# An antibody against cellulose synthase operon protein C

A lysine projects from a helical surface of cellulose synthase operon protein C, from Enterobacteriaceae, with arginines, glutamines and leucines nearby. This surface is the target of an antibody Fv, made of a heavy (VH) and a light (VL) variable domain. All structures and binding outcomes here are computed, and none has been measured.

Target sequence: MLNLARKKPADAEQVYAYGLYMSGNGQDQAALTHLAALPASQWTDNIRELDTRLRSDQVIAQANRLRDGGQETQAIALLKQAARIRAHSLDAG

Starting antibody: VH: QVQLQQSGTELMRPGASVKISCKAFGYNFEYYFMNWMKQRPGQGLDWIGYIDPGDGDTTNNRKFKGKATLTVDRSSSTAYMELSSLTSEDSAVYYCARGNLVTLSFDYWGQGTLVTVSA VL: DIVLTQSPTYLAVSLGQRATISCRASESLELNDINNLHWYQQKPGQPPKLLIYRASNLQSGIPARFSGSGSRTDFTLTINPVETDDVATYYCQQALKLPYTFGSGTKLEIK

In silico complex, binder last:
């Protein structure tokens, strides 16, 4: 799986599968970087959905760190953005 | 291509107000905070505040409370900063910058707007 | 407010050598093993450009000769080797607490 997903940047199914694999191993930033290597014109709905989920999760993680550090106002502001990112993905379908 | 394009140089008199624009290209304007920075000649950078373009909520550095007012026009993907009651201390280059949601770094900057306040 | 103190204020380095720029924070910038410190390059007449985020992560499109290290209150930007294109002022910035603050800057020159 890993080697196949990296051989052809135009192969959206392999890019998605490798992105899921990295996400399942807790490597969210690496997964985002991998998805971004595929030209935007070749993105599928699955890739867009995975990208949205990973970005929202990273924003939530940052918000949680800020709350743990006593920065509640910033944390709430970031959680609003994470929700907005998720809502846009659902609306786009 | 993410790009922030700011309005041009402003030559102002004391006591006036000026409104600077920052038009965003190449990304979803509503999903990122727009930050503003002040830089006086030969000096460092001061963070003025940010605005959430999705709902217009602002968070300002108290140093600029009553001085800087941040707004957005979502339909044109444009952020604005109005500086009121200008003095010579407001003479500076002003930057808009997009805030990265995950790292809270400023990953893209406008080219800057020079404001000069003189009698 | 968190104060960021950079040193040196001015730095002259020969082409091909290493430049080292320090940023010290008035309180720890570390939160849950993340150091909330970023580095920017600003050339005359240009806006700042992000180089390094979270102390040590290279921004996309930035040459690998730029690197960042450090944690908590003490951070370092390293340029190795220094090239003519690196003549600029360098700023650190913290994103732990509002208001966001910047270091005083370090001006790099080629000697």
């Amino acid at each position: 799986m890993l080697n196949l997903a990296r051989k052809k940047p135009a192969d959206a199914e392999q890019v998605y599968a490798y992105g899921l694999y990295m996400s399942g191993n807790g490597q969210d930033q690496a997964a985002l970087t991998h998805l971004a290597a595929l030209p935007a014109s070749q993105w599928t709905d699955n890739i867009r959905e995975l990208d949205t989920r990973l970005r929202s999760d990273q924003v939530i993680a940052q918000a949680n760190r800020l709350r743990d550090g006593g920065q509640e106002t910033q944390a709430i502001a970031l959680l609003k953005q994470a929700a907005r990112i998720r809502a846009h993905s659902l609306d786009a379908g | 291509q993410v790009q922030l394009q700011q309005s041009g140089t402003e030559l102002m008199r004391p006591g006036a107000s000026v409104k600077i624009s920052c038009k965003a290209f190449g990304y979803n304007f509503e999903y990122y905070f727009m930050n503003w920075m002040k830089q006086r000649p030969g000096q460092g950078l001061d963070w003025i505040g940010y605005i959430d373009p999705g709902d217009g909520d602002t968070t300002n550095n108290r140093k600029f409370k009553g001085k800087a007012t941040l707004t957005v026009d979502r339909s044109s993907s444009t952020a604005y900063m109005e500086l009121s009651s200008l003095t010579s201390e407001d003479s500076a280059v002003y930057y808009c910058a997009r805030g990265n949601l995950v790292t809270l770094s400023f990953d893209y900057w406008g080219q800057g707007t020079l404001v000069t306040v003189s009698a | 407010d968190i104060v960021l103190t950079q040193s040196p204020t001015y730095l002259a380095v020969s082409l091909g050598q290493r430049a080292t720029i320090s940023c010290r924070a008035s309180e720890s910038l570390e939160l849950n093993d993340i150091n909330n410190l970023h580095w920017y390059q600003q050339k005359p007449g240009q806006p700042p450009k992000l180089l390094i985020y979270r102390a040590s992560n290279l921004q996309s499109g930035i040459p690998a000769r730029f690197s960042g290290s450090g944690s908590r209150t003490d951070f370092t930007l390293t340029i190795n080797p220094v090239e003519t294109d690196d003549v600029a002022t360098y700023y650190c910035q913290q994103a732990l607490k509002l208001p966001y603050t910047f270091g005083s800057g370090t001006k790099l020159e080629i000697k």

Residues are numbered sequentially along each chain, not by an antibody numbering scheme. Each trial mutates the best design so far, called the reference, and is compared with it.

## CDR-H1 and CDR-H2

Q: Does VH Tyr32Trp improve binding to the target?

A: No, predicted binding is neither better nor worse, and the starting design remains the reference. VH Tyr32, in CDR-H1, only grazes target Gln81, and tryptophan does the same. The larger ring apparently finds no extra surface to cover.

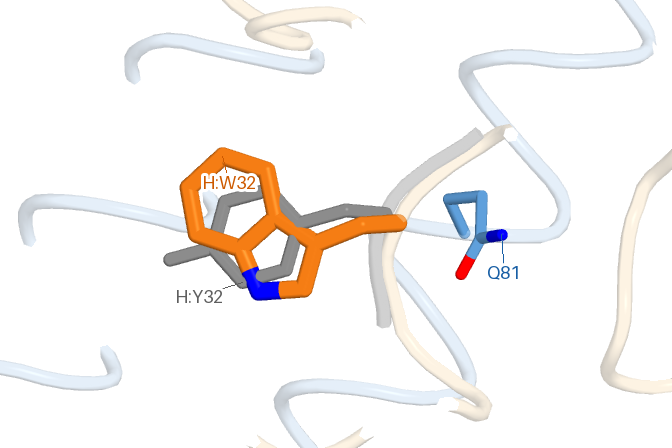
VH Tyr32Trp beside target Gln81, with the old side chain in gray, the new one in orange and the target in blue. Each close-up shows one of several predicted models, with close polar atoms joined by dashes; some don't hold up in repeat predictions, and the text doesn't count them.

Q: Would VH Asp55Gly be a step backward?

A: Yes, predicted binding worsens, so the mutation is dropped. VH Asp55, in CDR-H2, forms a salt bridge with target Lys80. Glycine removes the charge and allows the backbone more freedom, and either change could matter. The variant's placement on the target is too uncertain for its contacts to be read.

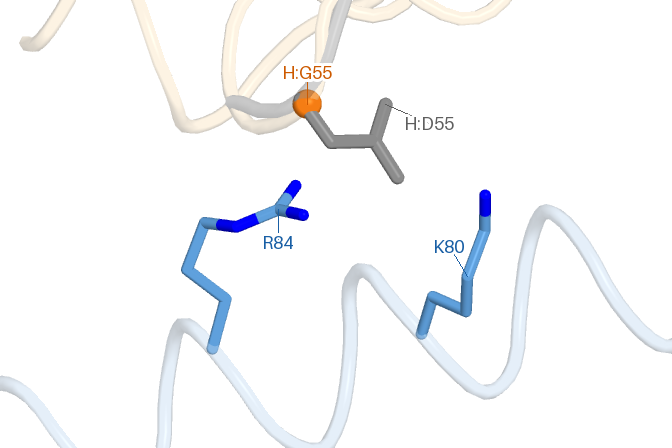
VH Asp55Gly laid onto the reference pose, with target Lys80 and Arg84.

Q: Does VH Asp57Asn weaken the interaction?

A: Yes, it is predicted to weaken it, and the reference stands. VH Asp57 makes another salt bridge to target Lys80. Asparagine has nearly the same shape but no charge. It holds no lasting contact, and the antibody adopts a different pose. Together with the previous trial, this suggests that negative charge facing Lys80 helps position the antibody.

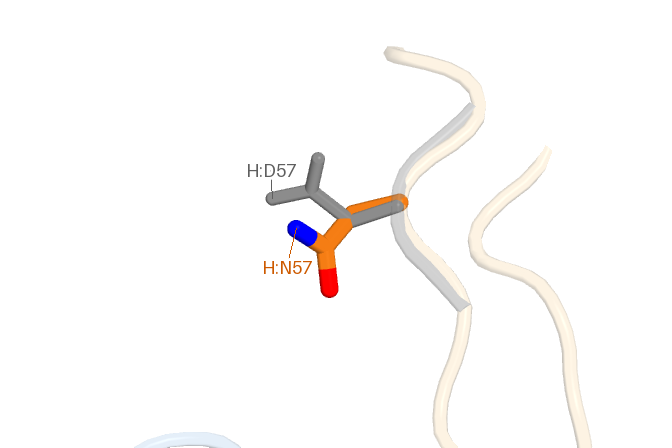
VH Asp57Asn with the old binder laid onto the new pose, where no target residue is near enough to be drawn.

Q: Is VH Tyr32Phe affinity-enhancing, affinity-reducing or affinity-neutral?

A: It is predicted to be affinity-neutral and is not kept. Phenylalanine lacks tyrosine's hydroxyl but brushes target Gln81 just as lightly. In this pose, the hydroxyl seems to contribute little.

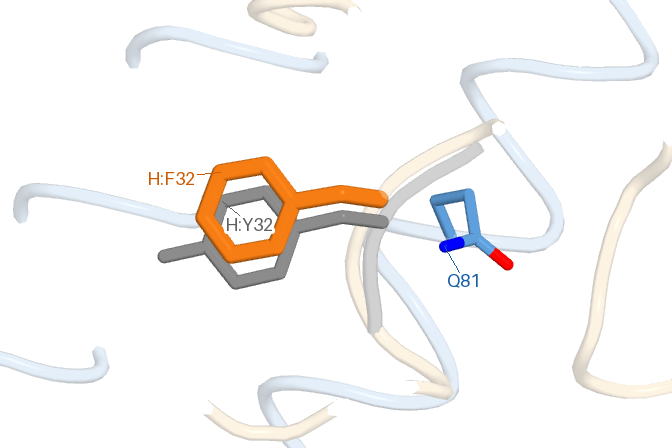
VH Tyr32Phe beside target Gln81.

## The light-chain loops

Q: What happens to binding when the antibody carries VL Tyr100His?

A: Binding is predicted to deteriorate, so tyrosine stays. VL Tyr100, in CDR-L3, lies against target Gln74 and hydrogen-bonds to it. The shorter histidine hardly reaches that residue, and VH Phe33 also loses its packing on target Gln81. These losses plausibly account for the decline in this pose.

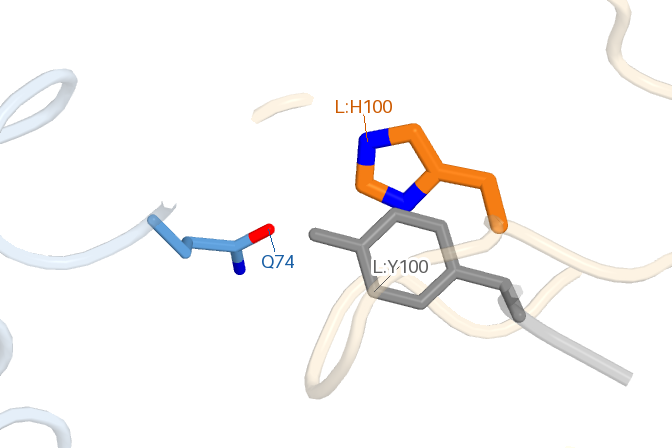
VL Tyr100His beside target Gln74.

Q: Does VL Asn32Glu/Leu98His represent an improvement?

A: Yes, a large predicted improvement, and this variant becomes the reference. In CDR-L1, VL Asn32 simply rests against target Arg65. Glutamate, longer and negatively charged, forms a salt bridge with that arginine and packs against it and target Ala61 and Gln62. In CDR-L3, VL His98 keeps the leucine's packing on target Gln74 and adds a hydrogen bond involving the backbone.

The pose also shifts. The backbone hydrogen bond of VH Tyr31 moves from target Gln81 to Arg84. VH Val102 gains contact with target Ile85, and VL Leu31 with target Gln62, while VH Phe33 leaves target Leu78 and VH Leu101 leaves target Val59. The salt bridge is an appealing explanation, but the mutations arrive together, so neither can be credited alone.

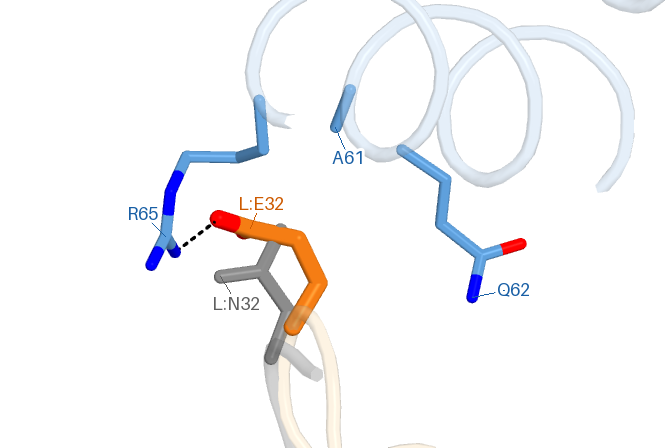
VL Asn32Glu with target Ala61, Gln62 and Arg65, the old binder laid onto the new pose.

## CDR-H3

Q: Would VH Leu104Gln set the antibody back?

A: No, it is a predicted step forward and is carried into the reference. Both leucine and glutamine pack against target Leu78, and the only other contact change is that VL Glu32 stops packing on target Gln62. The contacts do not explain the gain. A polar amide may suit this glutamine-rich surface, but that is conjecture.

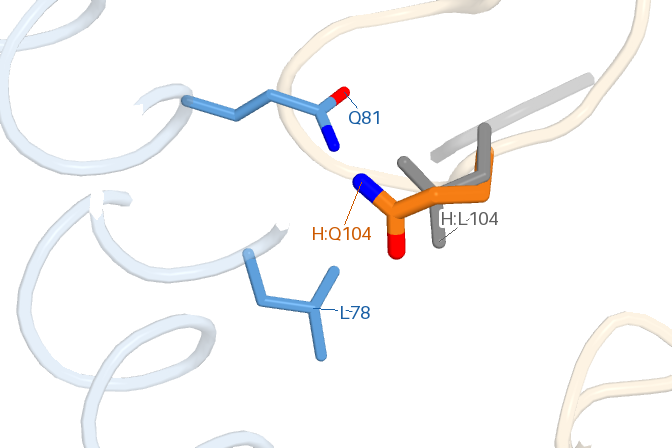
VH Leu104Gln with target Leu78 and Gln81.

Q: Does VH Val102Trp loosen the antibody's hold on the target?

A: No, the modelled interaction tightens, and tryptophan joins the reference. VH Val102 packs against target Arg55 and Ile85. Tryptophan gives up Ile85, keeps Arg55, reaches target Leu32 and hydrogen-bonds to target Gln58. Its indole offers both a broad face for packing and an NH donor, which probably suits this mixture of nonpolar and polar neighbours.

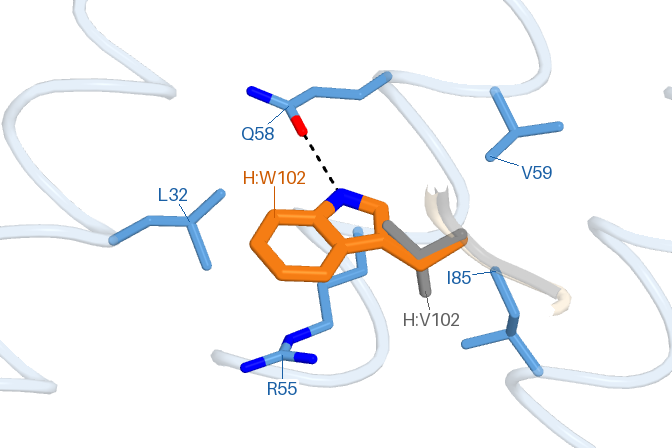
VH Val102Trp among target Leu32, Arg55, Gln58, Val59 and Ile85.

## CDR-H1 and the light-chain loops

Q: Is VH Tyr32Leu best described as raising, lowering or preserving affinity?

A: It is predicted to preserve it, and the reference is unchanged. In the current pose, VH Tyr32 packs against target His88 and hydrogen-bonds to it. Leucine packs on target Leu90 instead, and neighbouring VH Tyr31 loses its hydrogen bond to target Asp91. The new contact may compensate, or the lost ones may simply be worth little.

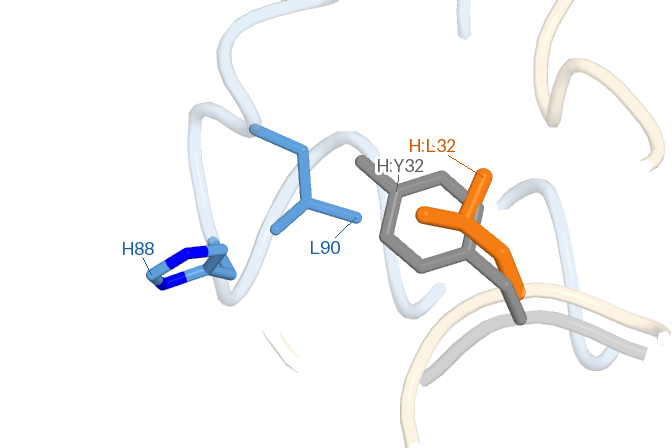
VH Tyr32Leu with target His88 and Leu90.

Q: What does VL Leu96Met do to binding?

A: Predicted binding stays level, so leucine remains. This CDR-L3 position meets target Gln74 through a backbone hydrogen bond, which methionine preserves. Such a bond need not depend on the side chain.

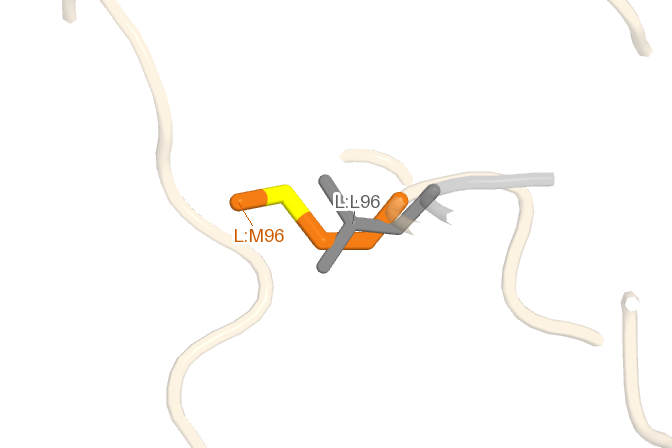
VL Leu96Met, with no target residue near enough to be drawn.

Q: Is VH Tyr32Glu an improvement?

A: No, computed binding is about the same, and the mutation is set aside. Glutamate gives up the tyrosine's packing and hydrogen bond with target His88 and makes no stable contact in return. Since nothing visible compensates, the His88 contacts probably contribute little. That reading also fits the leucine result.

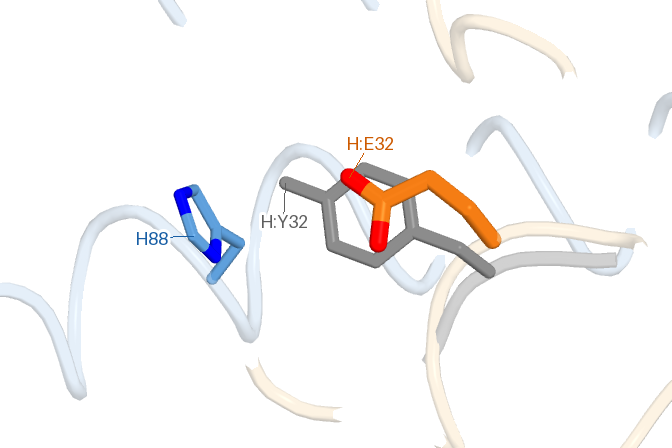
VH Tyr32Glu beside target His88.

Q: Would VL Tyr100Lys be a step backward?

A: No, the prediction is more like standing still, and the reference holds. VL Tyr100 now only skims target Gln74, and lysine makes no consistent contact. Histidine at this position was costly when tyrosine still hydrogen-bonded to Gln74. The likely difference is that the pose has since shifted, leaving little to lose, although the substitutions also differ.

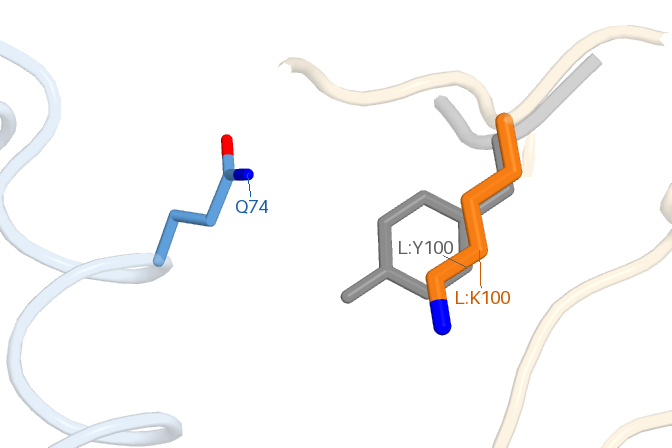
VL Tyr100Lys beside target Gln74.

Q: Does VL Ile34Thr weaken the interaction?

A: No, the predicted interaction is essentially unaffected, and isoleucine is retained. VL Ile34, in CDR-L1, packs against target Gln58, whereas threonine's hydroxyl allows a hydrogen bond to it. VL Glu32 regains its packing on target Gln62, but VL Asn36 loses its hydrogen bond to that residue. The exchanges appear to balance.

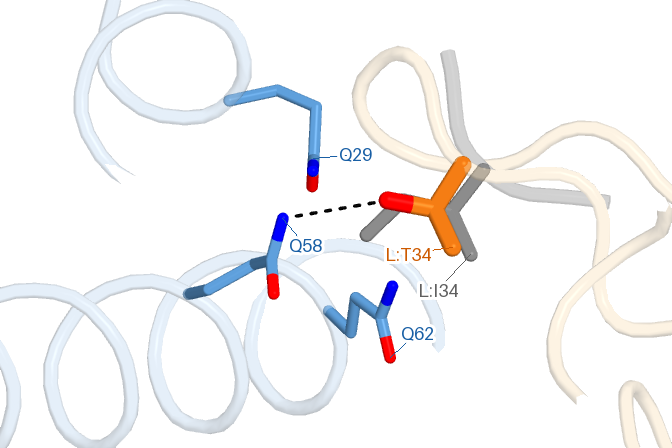
VL Ile34Thr with target Gln29, Gln58 and Gln62.

## CDR-H3, CDR-H2 and CDR-L3

Q: Is VH Asn100Asp/Trp102Val affinity-enhancing, affinity-reducing or affinity-neutral?

A: It is predicted to be affinity-reducing, and neither mutation is kept. At VH position 100, in CDR-H3, asparagine and aspartate both make only glancing contact with target Gln81. Restoring VH Val102 recovers packing on target Ile85 but sacrifices the contact with target Leu32 and the hydrogen bond to target Gln58. Because tryptophan helped when introduced alone, its removal is the likelier cause. The effect of the added charge cannot be separated out.

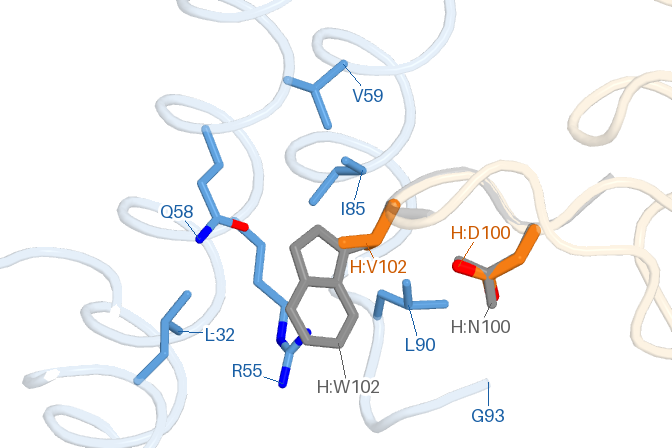
VH Asn100Asp/Trp102Val with target Leu32, Arg55, Gln58, Val59, Ile85, Leu90 and Gly93.

Q: What happens to binding with VH Thr59Leu?

A: It is expected to stay level, so threonine remains. This CDR-H2 position has only marginal contact with target Thr73, before and after. A larger nonpolar side chain seems to gain nothing when it buries no more of the target.

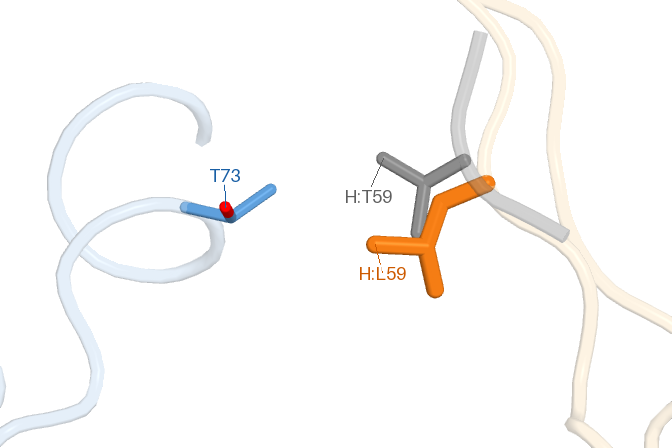
VH Thr59Leu beside target Thr73.

Q: Does VL Leu96Phe improve binding?

A: No, modelled binding is neither better nor worse, and the reference stands. Like methionine, phenylalanine preserves the backbone hydrogen bond to target Gln74 and adds no contact. The side chain here appears to matter little.

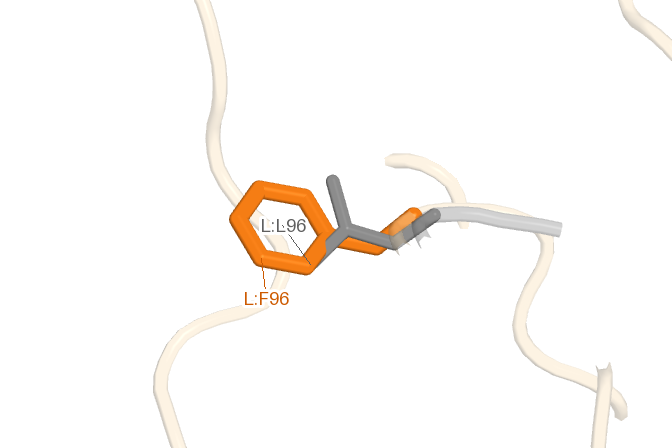
VL Leu96Phe, with no target residue near enough to be drawn.

## What the target wants

The best design carries VH Val102Trp/Leu104Gln and VL Asn32Glu/Leu98His. Its interface is modelled with confidence, and it is predicted to bind far better than the starting antibody.

Final antibody: VH: QVQLQQSGTELMRPGASVKISCKAFGYNFEYYFMNWMKQRPGQGLDWIGYIDPGDGDTTNNRKFKGKATLTVDRSSSTAYMELSSLTSEDSAVYYCARGNLWTQSFDYWGQGTLVTVSA VL: DIVLTQSPTYLAVSLGQRATISCRASESLELEDINNLHWYQQKPGQPPKLLIYRASNLQSGIPARFSGSGSRTDFTLTINPVETDDVATYYCQQALKHPYTFGSGTKLEIK

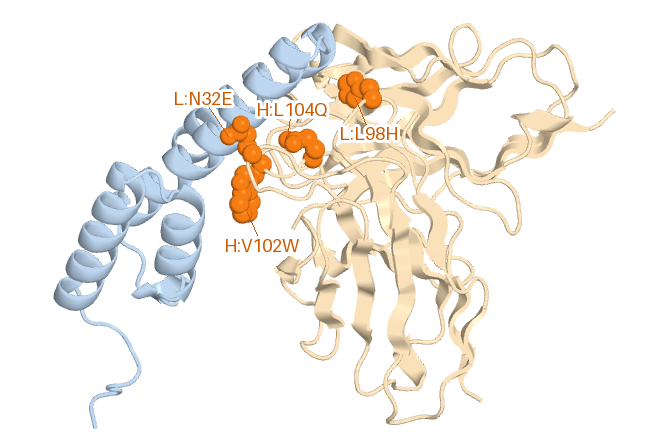
The final complex, with the target in pale blue, the antibody in pale orange and the side chains that differ from the start as orange spheres.

The predictions favor acidic side chains facing the target's basic residues. VH Asp55 and Asp57 pair with target Lys80, and VH Asp52, never mutated, bridges target Lys80 and Arg84. VL Glu32 meets target Arg65, though its benefit is seen only together with VL His98 at target Gln74.

In CDR-H3, the predictions favor a large aromatic with a hydrogen-bond donor at VH position 102, against target Leu32, Arg55 and Gln58. They also prefer glutamine to leucine at VH position 104, for unclear reasons. VH Tyr31, Phe33 and Leu101 and VL Leu31 supply further packing, but their importance is untested.

The substitutions tried at VH positions 32 and 59 and VL positions 34 and 96 make little predicted difference, and extra bulk that reaches nothing new brings no gain. The changes to avoid, on these predictions, are removing the charges that face target Lys80, shrinking VH Trp102 back to valine, and shortening VL Tyr100 in a pose where it hydrogen-bonds to target Gln74.